A phenylalanine sits on a helix of the target, flanked by a tryptophan and an isoleucine, and offers a binder a broad nonpolar face. Nearby, a strand tyrosine and several loops add hydrogen-bonding groups and charges. The target is the glutathione S-transferase N-terminal domain protein from Alphaproteobacteria.

Target sequence: MPGQVTIWTYDWVPKAPRGYVRDLRLRWALEEAGIGYAVATVPFDDRGPDHLARQPFAQVPFLDDGDIRIFESGACLLHLAEKSEALMPREPQEKADTLQWFVAALNSVEMVTVPWWFIDMSGQAENLLAGWMQQRFERLEAVLETREWLAATCFTVADIMMSDVLRIPNDLGKLENYPALGAYVARSCSRPAFRKARRDQLAHFEAADAAKAQARN

The starting design, a 65-residue minibinder with three helices: REALREHLRSVLRAVRDVNGRPEVTDEEIEERVDMLDYMFVQFPDFARFLFGQVVASFNRKKAAQ

Structure prediction before any mutation:
């Protein structure tokens, strides 16, 4: 449909990463904003020139909005936030706070948690990033002890990004000593928009299992 | 991809044995294989670098014995 937002993700992924593929961030933002969207795919098993033309690091997600084409989940979310007061407050200080916490979620928190996660999955006895990650959680815990939402009096796009970043260490038990962070992630993930976004991503990959099995025959 | 998955499975089992972690089940290893398979697609340069470090670490331990 002309002017419809289209999000791009993989056609299929293995079971374990389902619920963590980063088109979830876009689905969640679109549900919070009440914006309709279509889903398009690139092959998980094959990196073609059409994918690279849209995402130079051969990753997902990326987004179409009319003639506008954007890659990077953070850039996609900021684009969507321009469309909705549900995602971005209009008050100048709250907008500034939303932007700073949004960027911090990526550059100060995920920059540590994703490499930490890779090391954890490798089964190494030591994780050299664990201390850095713990420092990030300690500082975030102090911030969230006195706030319902990270950047404003209401939920914003910064909460989508930060809580999605924190979901990975939370699911691995790494927020057990940070009750405000744990409560914050639980509060964010209890939102109907998150639950629908997660259900829809799981259903998307689950539906593809039959097509994947047929292609192997 | 199936060759990659079997290699990852073999490496993760070896790491479990060296670290004395029998509580890490074969099912948990398969979940990590799934996730690493995804990471070799989504983050290929870092996944290759990380796995190179895992192999190098094993080789250093064997040489020290």
């Amino acid at each position: 449909m002309p002017g419809q937002v289209t999000i791009w993700t993989y056609d299929w992924v293995p079971k374990a990463p389902r619920g963590y593929v980063r088109d979830l961030r876009l689905r969640w933002a679109l549900e919070e904003a009440g914006i309709g969207y279509a889903v398009a795919t690139v092959p998980f098993d094959d990196r073609g020139p059409d994918h690279l033309a849209r995402q130079p690091f051969a990753q997902v997600p990326f987004l179409d909005d009319g003639d506008i084409r954007i890659f990077e989940s953070g850039a996609c979310l900021l684009h969507l936030a321009e469309k909705s007061e549900a995602l971005m407050p209009r008050e100048p200080q709250e907008k500034a706070d939303t932007l700073q916490w949004f960027v911090a979620a990526l550059n100060s928190v995920e920059m540590v948690t994703v490499p930490w996660w890779f090391i954890d999955m490798s089964g190494q006895a030591e994780n050299l990033l664990a201390g850095w990650m713990q420092q990030r959680f300690e500082r975030l815990e102090a911030v969230l002890e006195t706030r319902e939402w990270l950047a404003a009096t209401c939920f914003t796009v910064a909460d989508i990004m930060m809580s999605d970043v924190l979901r990975i260490p939370n699911d691995l038990g790494k927020l057990e000593n940070y009750p405000a962070l744990g409560a914050y992630v639980a509060r964010s993930c209890s939102r109907p928009a998150f639950r629908k976004a997660r259900r829809d991503q799981l259903a998307h990959f689950e539906a593809a299992d039959a097509a994947k099995a047929q292609a192997r025959n | 991809r199936e060759a990659l998955r079997e290699h990852l499975r073999s490496v993760l089992r070896a790491v479990r044995d060296v670290n004395g972690r029998p509580e890490v089940t074969d099912e948990e290893i398969e979940e990590r294989v799934d996730m690493l398979d995804y990471m070799f697609v989504q983050f290929p340069d870092f996944a290759r670098f990380l796995f190179g470090q895992v192999v190098a670490s094993f080789n250093r331990k064997k040489a020290a014995q």

All structures and changes in binding here are computed, not measured in the lab. Each step mutates the template, meaning the best design so far, and its mutations carry forward only if predicted binding improves.

Binder Q42, on helix 2, hydrogen-bonds to the target's Y10, Q59 and V60 backbone. What does Q42→L do?

Prediction: It weakens binding in the model, so Q42 stays. Leucine still touches Y10 and keeps its backbone bond to Q59, but the bonds to Y10 and V60 disappear. This spot seems to need a polar side chain.

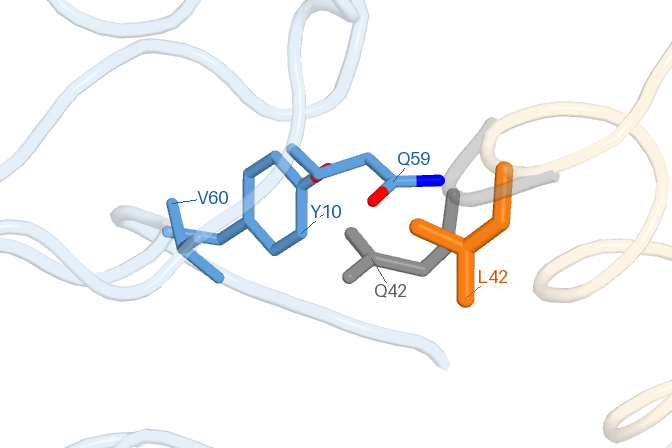
Q42→L beside target Y10, Q59 and V60, with the old side chain gray, the new one orange and target residues blue. These views use one predicted model apiece and draw its polar contacts as dashes; a bond that most other predictions lack is treated as absent in the text.

Also on helix 2, binder M35 lies against the target's A16, P17, W117 and M121. How does M35→V fare?

Prediction: Predicted affinity is higher, and V35 enters the template. Valine keeps only W117 and M121, while binder D34 gains a hydrogen bond to the target's K15 backbone and binder F43 reaches target V114. A compact side chain may let the helix settle better between the target's loop and helix.

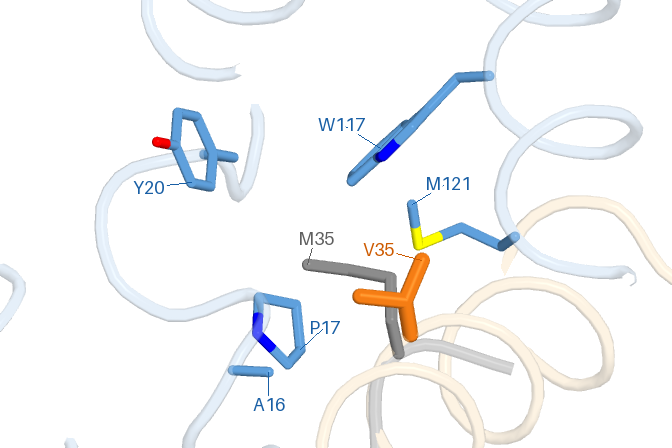
M35→V among target A16, P17, Y20, W117 and M121.

One turn along, binder M39 rests on the target's W117 and F118. What follows from M39→F?

Prediction: Predicted binding is about the same, and the template keeps M39. The ring holds both aromatic partners and adds target V114, apparently a fair substitute for flexible methionine.

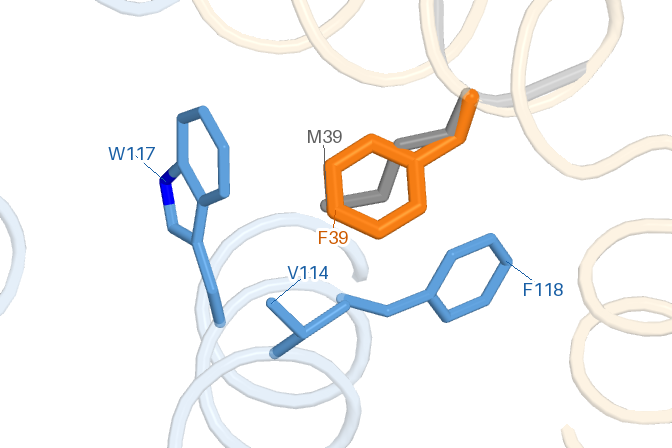
M39→F with target V114, W117 and F118.

On helix 1, binder L12 touches target S122, and V15 touches target G123. On helix 2, Y38 meets the target's Y10, V13, P17 and V21, and M39 meets its W117 and F118. What if L12→A, V15→A, Y38→E and M39→L come together?

Prediction: This is expected to be a much weaker binder, and the template stands. The model cannot place it reliably, so no new contacts can be read. Trimming nonpolar side chains and putting a charge in a greasy patch are both plausible costs.

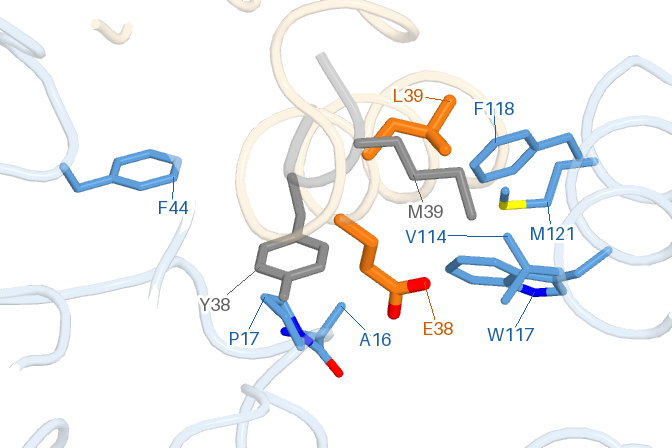
Y38→E and M39→L near target A16, P17, F44, W117 and F118.

Binder R21, in a loop, grazes target A125, while D34 hydrogen-bonds to the target's K15 and A16 backbone. Binder V35 contacts target W117 and M121, and V54 on helix 3 contacts target S122 and Q124. What comes of R21→F, D34→L, V35→I and V54→N?

Prediction: Predicted affinity is far lower, and none is kept. No dependable bound arrangement emerges. Leucine cannot make aspartate's side-chain hydrogen bonds, which may matter, but the blame cannot be assigned to one mutation.

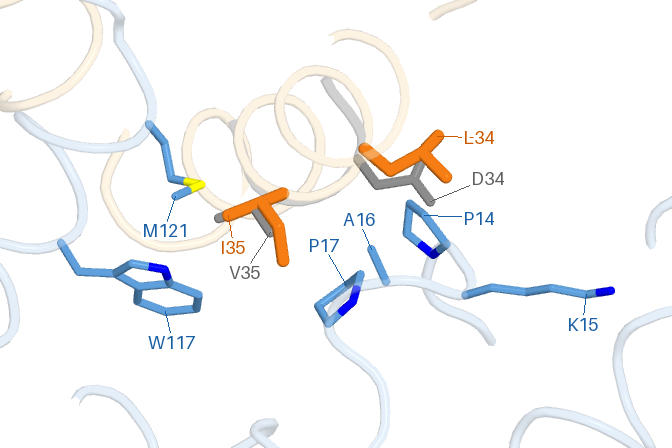
V35→I and D34→L by target P14, K15, A16, W117 and M121.

Return to binder M39, lying on target W117 and F118. How does M39→I compare?

Prediction: It is predicted to be harmful, so methionine remains. Isoleucine touches the same partners, but binder V54 loses target S122. Branching next to the backbone may fit poorly here and shift the binder.

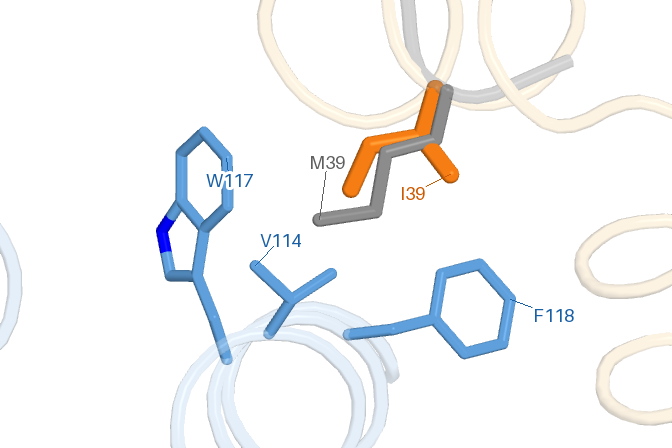
M39→I facing target V114, W117 and F118.

On helix 3, binder F46 presses against the target's P115 and F118. What is the effect of F46→L?

Prediction: It is predicted to strengthen binding greatly, and L46 joins the template. Leucine keeps P115 and gives up F118, while binder L50 now reaches P115 too. The smaller side chain probably lets helix 3 sit more comfortably on the target helix.

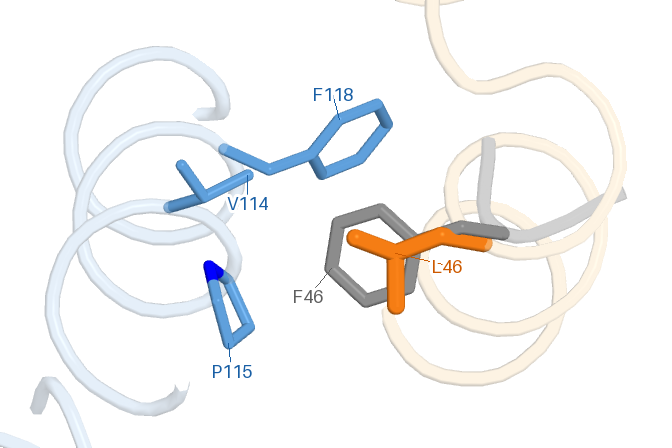
F46→L next to target V114, P115 and F118.

Binder L12 touches target S122, and R32 on helix 2 touches target M121. Binder L46 and L50 share target P115, with L50 also on target F118. What happens with L12→H, R32→E, L46→I and L50→Y?

Prediction: Predicted binding is much weaker, leaving the template as it is. H12 bonds to the M121 backbone, E32 keeps M121 and Y50 adds target I119. However, I46 has no stable contact, and binder V15 and N19 both lose target G123. The combination may unseat helices 1 and 3.

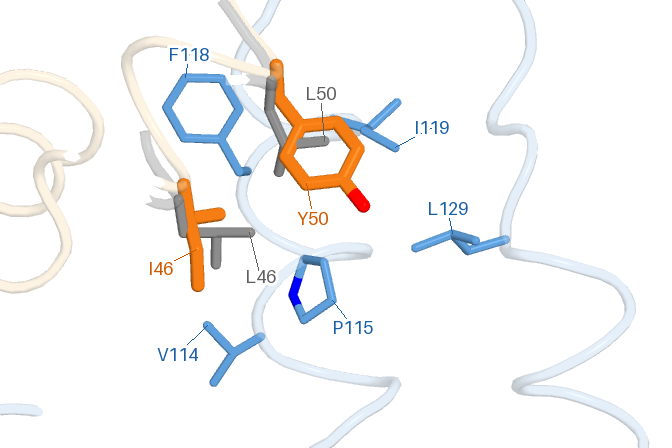
L50→Y and L46→I around target P115, F118 and I119.

Binder V35 now touches the target's A16, W117 and M121. Does V35→I change anything?

Prediction: It is predicted to be harmless but no improvement, and valine stays. Isoleucine adds target P17. It branches at the same carbon as valine, and there seems to be room for its extra length.

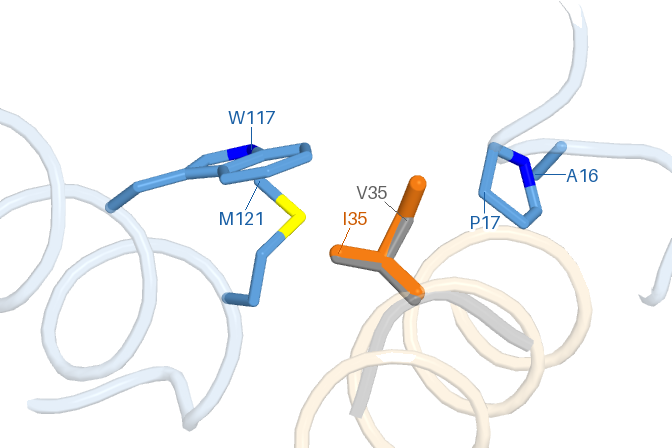
V35→I amid target A16, P17, W117 and M121.

With L46 in the template, binder M39 still rests on target W117 and F118. What does M39→F do in this setting?

Prediction: Predicted affinity is again essentially unchanged, so M39 is retained. The ring adds target V114 as before, a reminder that an extra contact need not improve a design.

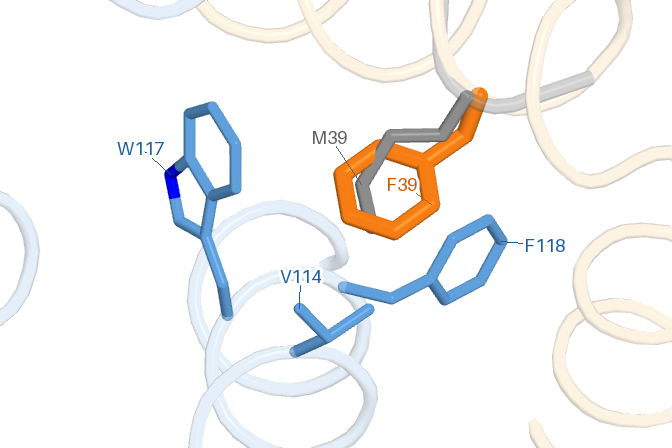
M39→F alongside target V114, W117 and F118.

Binder V15 touches target G123, and V35 touches target A16, W117 and M121. On helix 3, Q53 has no lasting contact and K61 only brushes target A125. How do V15→I, V35→H, Q53→E and K61→R fare together?

Prediction: They are predicted to weaken binding sharply and are dropped. I15 keeps G123, while E53 and R61 find no steady partner. H35 extends to target P17 and Y20, and binder L46 loses target P115. A polar ring crowding a nonpolar space is one possible cause, though it is not tested alone.

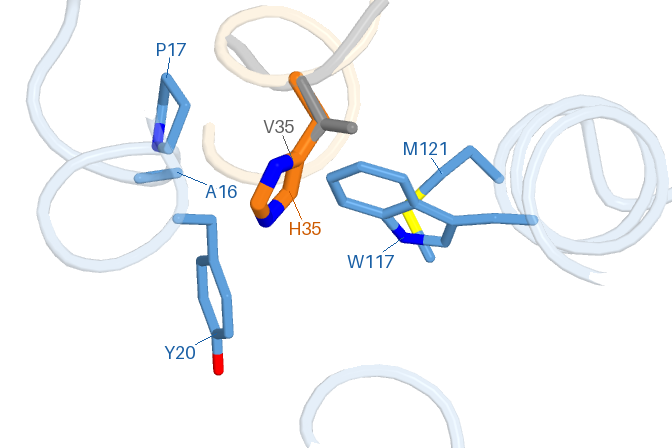
V35→H with target A16, P17, Y20, W117 and M121.

Consider binder V35 by itself, between target A16, W117 and M121. What does V35→M do to the present template?

Prediction: The result is expected to be a far weaker binder, and V35 stays. Methionine keeps those contacts and adds target P17 and Y20. Isoleucine reaches P17 without penalty, so the likelier problem is a longer side chain pushing toward Y20, as histidine also does.

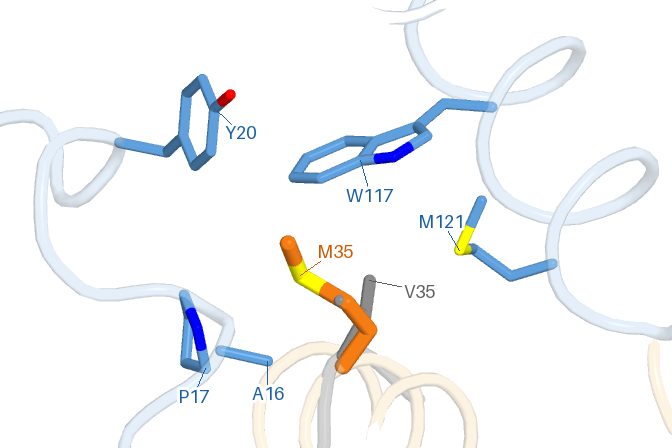
V35→M near target A16, P17, Y20, W117 and M121.

Binder V41, on helix 2, leans on the target's Y10 and F44. What about V41→K?

Prediction: Predicted binding holds level, and the template keeps valine. Lysine retains F44, forms a salt bridge with target D45 and makes a backbone hydrogen bond to target R47, but leaves Y10. Binder R1 and Y38 also lose target F44 and V13, respectively. The polar gains may simply offset the lost packing.

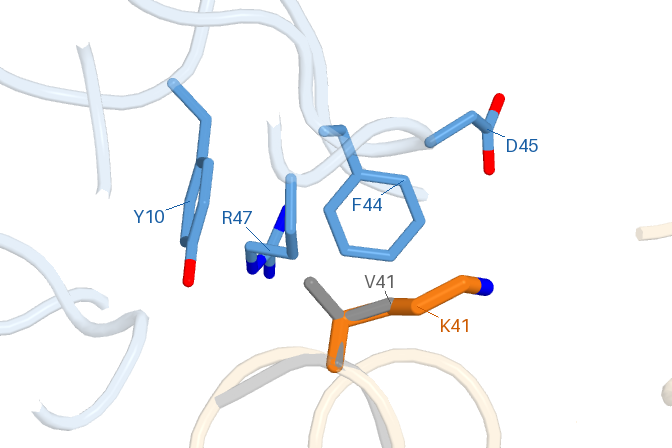
V41→K beside target Y10, F44, D45 and R47.

Binder V35 contacts target A16, W117 and M121, and M39 contacts target W117 and F118. On helix 3, S57 skims target Q124, and F58 has no regular partner. What results from V35→I, M39→F, S57→N and F58→L?

Prediction: The set is predicted to be helpful, and all four enter the template. I35 adds target P17, F39 adds target V114 and N57 hydrogen-bonds to Q124, while L58 stays off the interface. The first two mutations are neutral singly, so the gain may come from the helix 3 changes or from the combination.

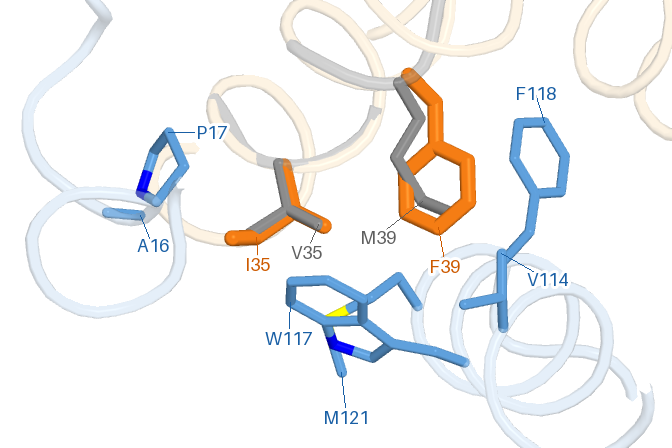
V35→I and M39→F against target A16, P17, V114, W117, F118 and M121.

At the start of helix 1, binder E2 forms a salt bridge with target R216. Does E2→D matter?

Prediction: Predicted affinity hardly moves, and E2 remains. Aspartate makes the same bridge, suggesting that either acid is long enough.

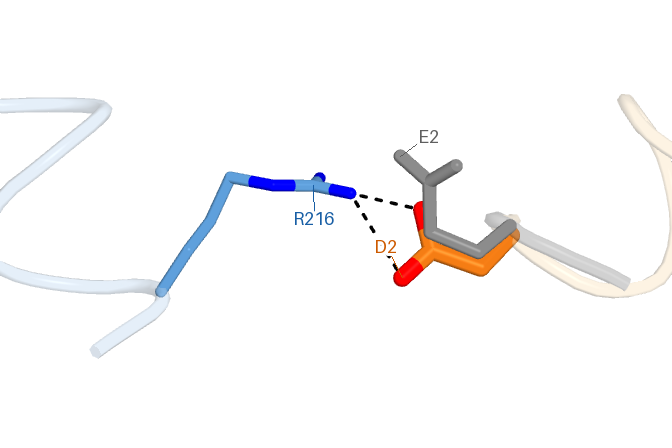
E2→D opposite target R216.

Binder N19, on helix 1, hydrogen-bonds to the target's G123 backbone, and F39 covers target V114, W117 and F118. On helix 3, A47 touches target F118, and L50 touches target P115, F118 and I119. Where do N19→S, F39→M, A47→E and L50→F lead?

Prediction: Modelled binding is much weaker, so the template is unchanged. S19 loses the hydrogen bond, M39 loses V114 and E47 makes no steady contact. F50 trades P115 and I119 for target S122. Since methionine serves well at 39 in earlier templates, the other mutations are the likelier causes.

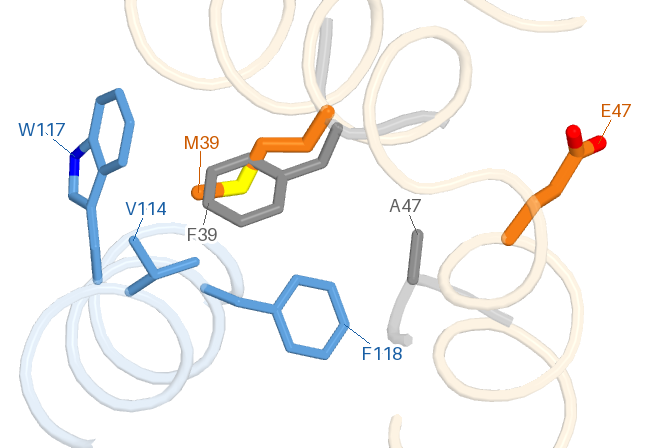
F39→M and A47→E by target V114, W117 and F118.

At the binder's tip, R1 touches target F44 and pairs with target D45. Binder D34 bonds to the target's K15 and A16 backbone, V41 meets its Y10 and F44, and L50 meets its P115, F118 and I119. What do R1→K, D34→K, V41→W and L50→W bring?

Prediction: They are predicted to be very harmful, and none carries forward. K1 keeps the salt bridge, but K34 loses the backbone bonds. W41 leaves Y10 for target D45, D46 and R47, and W50 leaves P115 and bonds to target S122. Binder F40 and F51 also lose F118, so the bulky rings may be prying the surfaces apart.

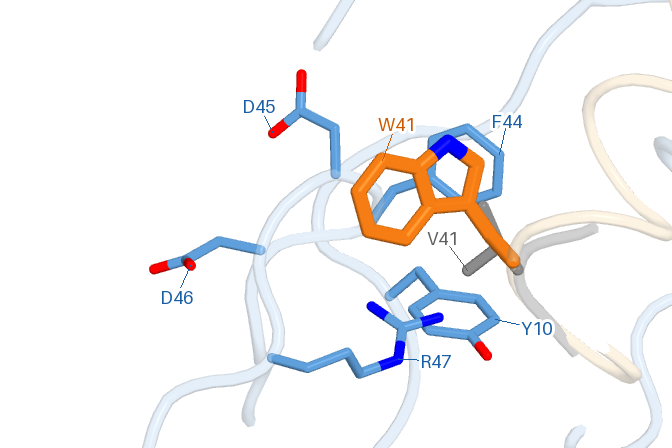
V41→W among target Y10, F44, D45, D46 and R47.

Binder E2 pairs with target R216, and L12 touches target S122. Binder F39 lies on target V114, W117 and F118, and V41 on target Y10 and F44. How does the design respond to E2→D, L12→Y, F39→L and V41→D?

Prediction: Expected affinity is far lower, and the template holds. Y12 adds target G123, and D41 gains a hydrogen bond to Y10 and a salt bridge with target R47. Yet D2 scarcely reaches R216, L39 loses V114 and binder Q42 loses its bond to target V60. The new polar contacts apparently fail to repay these losses, though no single cause is isolated.

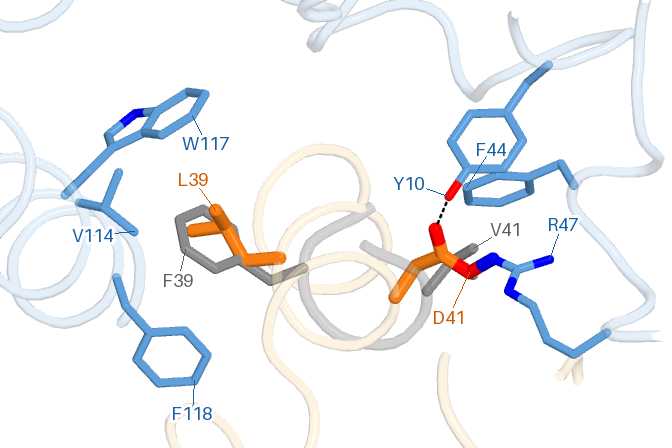
V41→D and F39→L with target Y10, F44, R47, V114, W117 and F118.

The best design overall is the template carrying M35→I, M39→F, F46→L, S57→N and F58→L relative to the start. It is expected to be a far stronger binder than the starting design, and its interface is modelled with confidence.

Its sequence: REALREHLRSVLRAVRDVNGRPEVTDEEIEERVDILDYFFVQFPDLARFLFGQVVANLNRKKAAQ

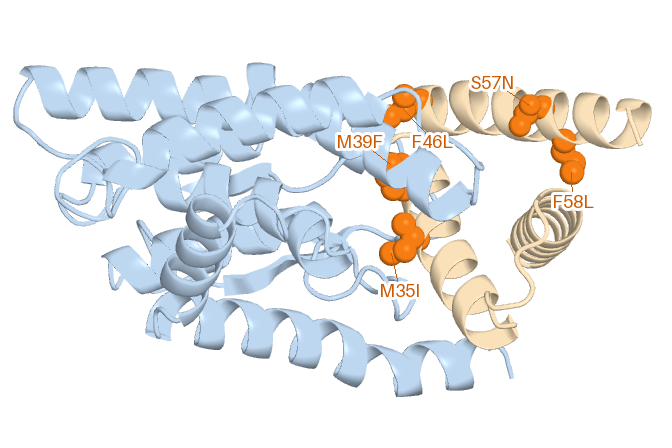
The whole final complex, with the target pale blue, the binder pale orange and side chains that differ from the start as orange spheres.

For this target, the predictions favor a closely fitted nonpolar surface around its P115, W117, F118 and M121. On the binder, that means compact valine or isoleucine at 35, methionine or phenylalanine at 39, and leucine at 46. They also favor glutamine at 42, hydrogen-bonded to target Y10 and the V60 backbone. Binder Y38, A47 and L50 extend the packing, and N19, D34 and N57 supply hydrogen bonds, although these positions are changed only in groups. The edges look more forgiving, accepting either acid at 2 and valine or lysine at 41.

The predictions argue against methionine at binder position 35, isoleucine at 39, leucine at 42 and phenylalanine at 46. Less directly, they discourage acids at 38 and 47, large rings at 35 and 50, and the loss of hydrogen bonds to the target's backbone. They favor side chains that fit their space over those that merely touch more of the target.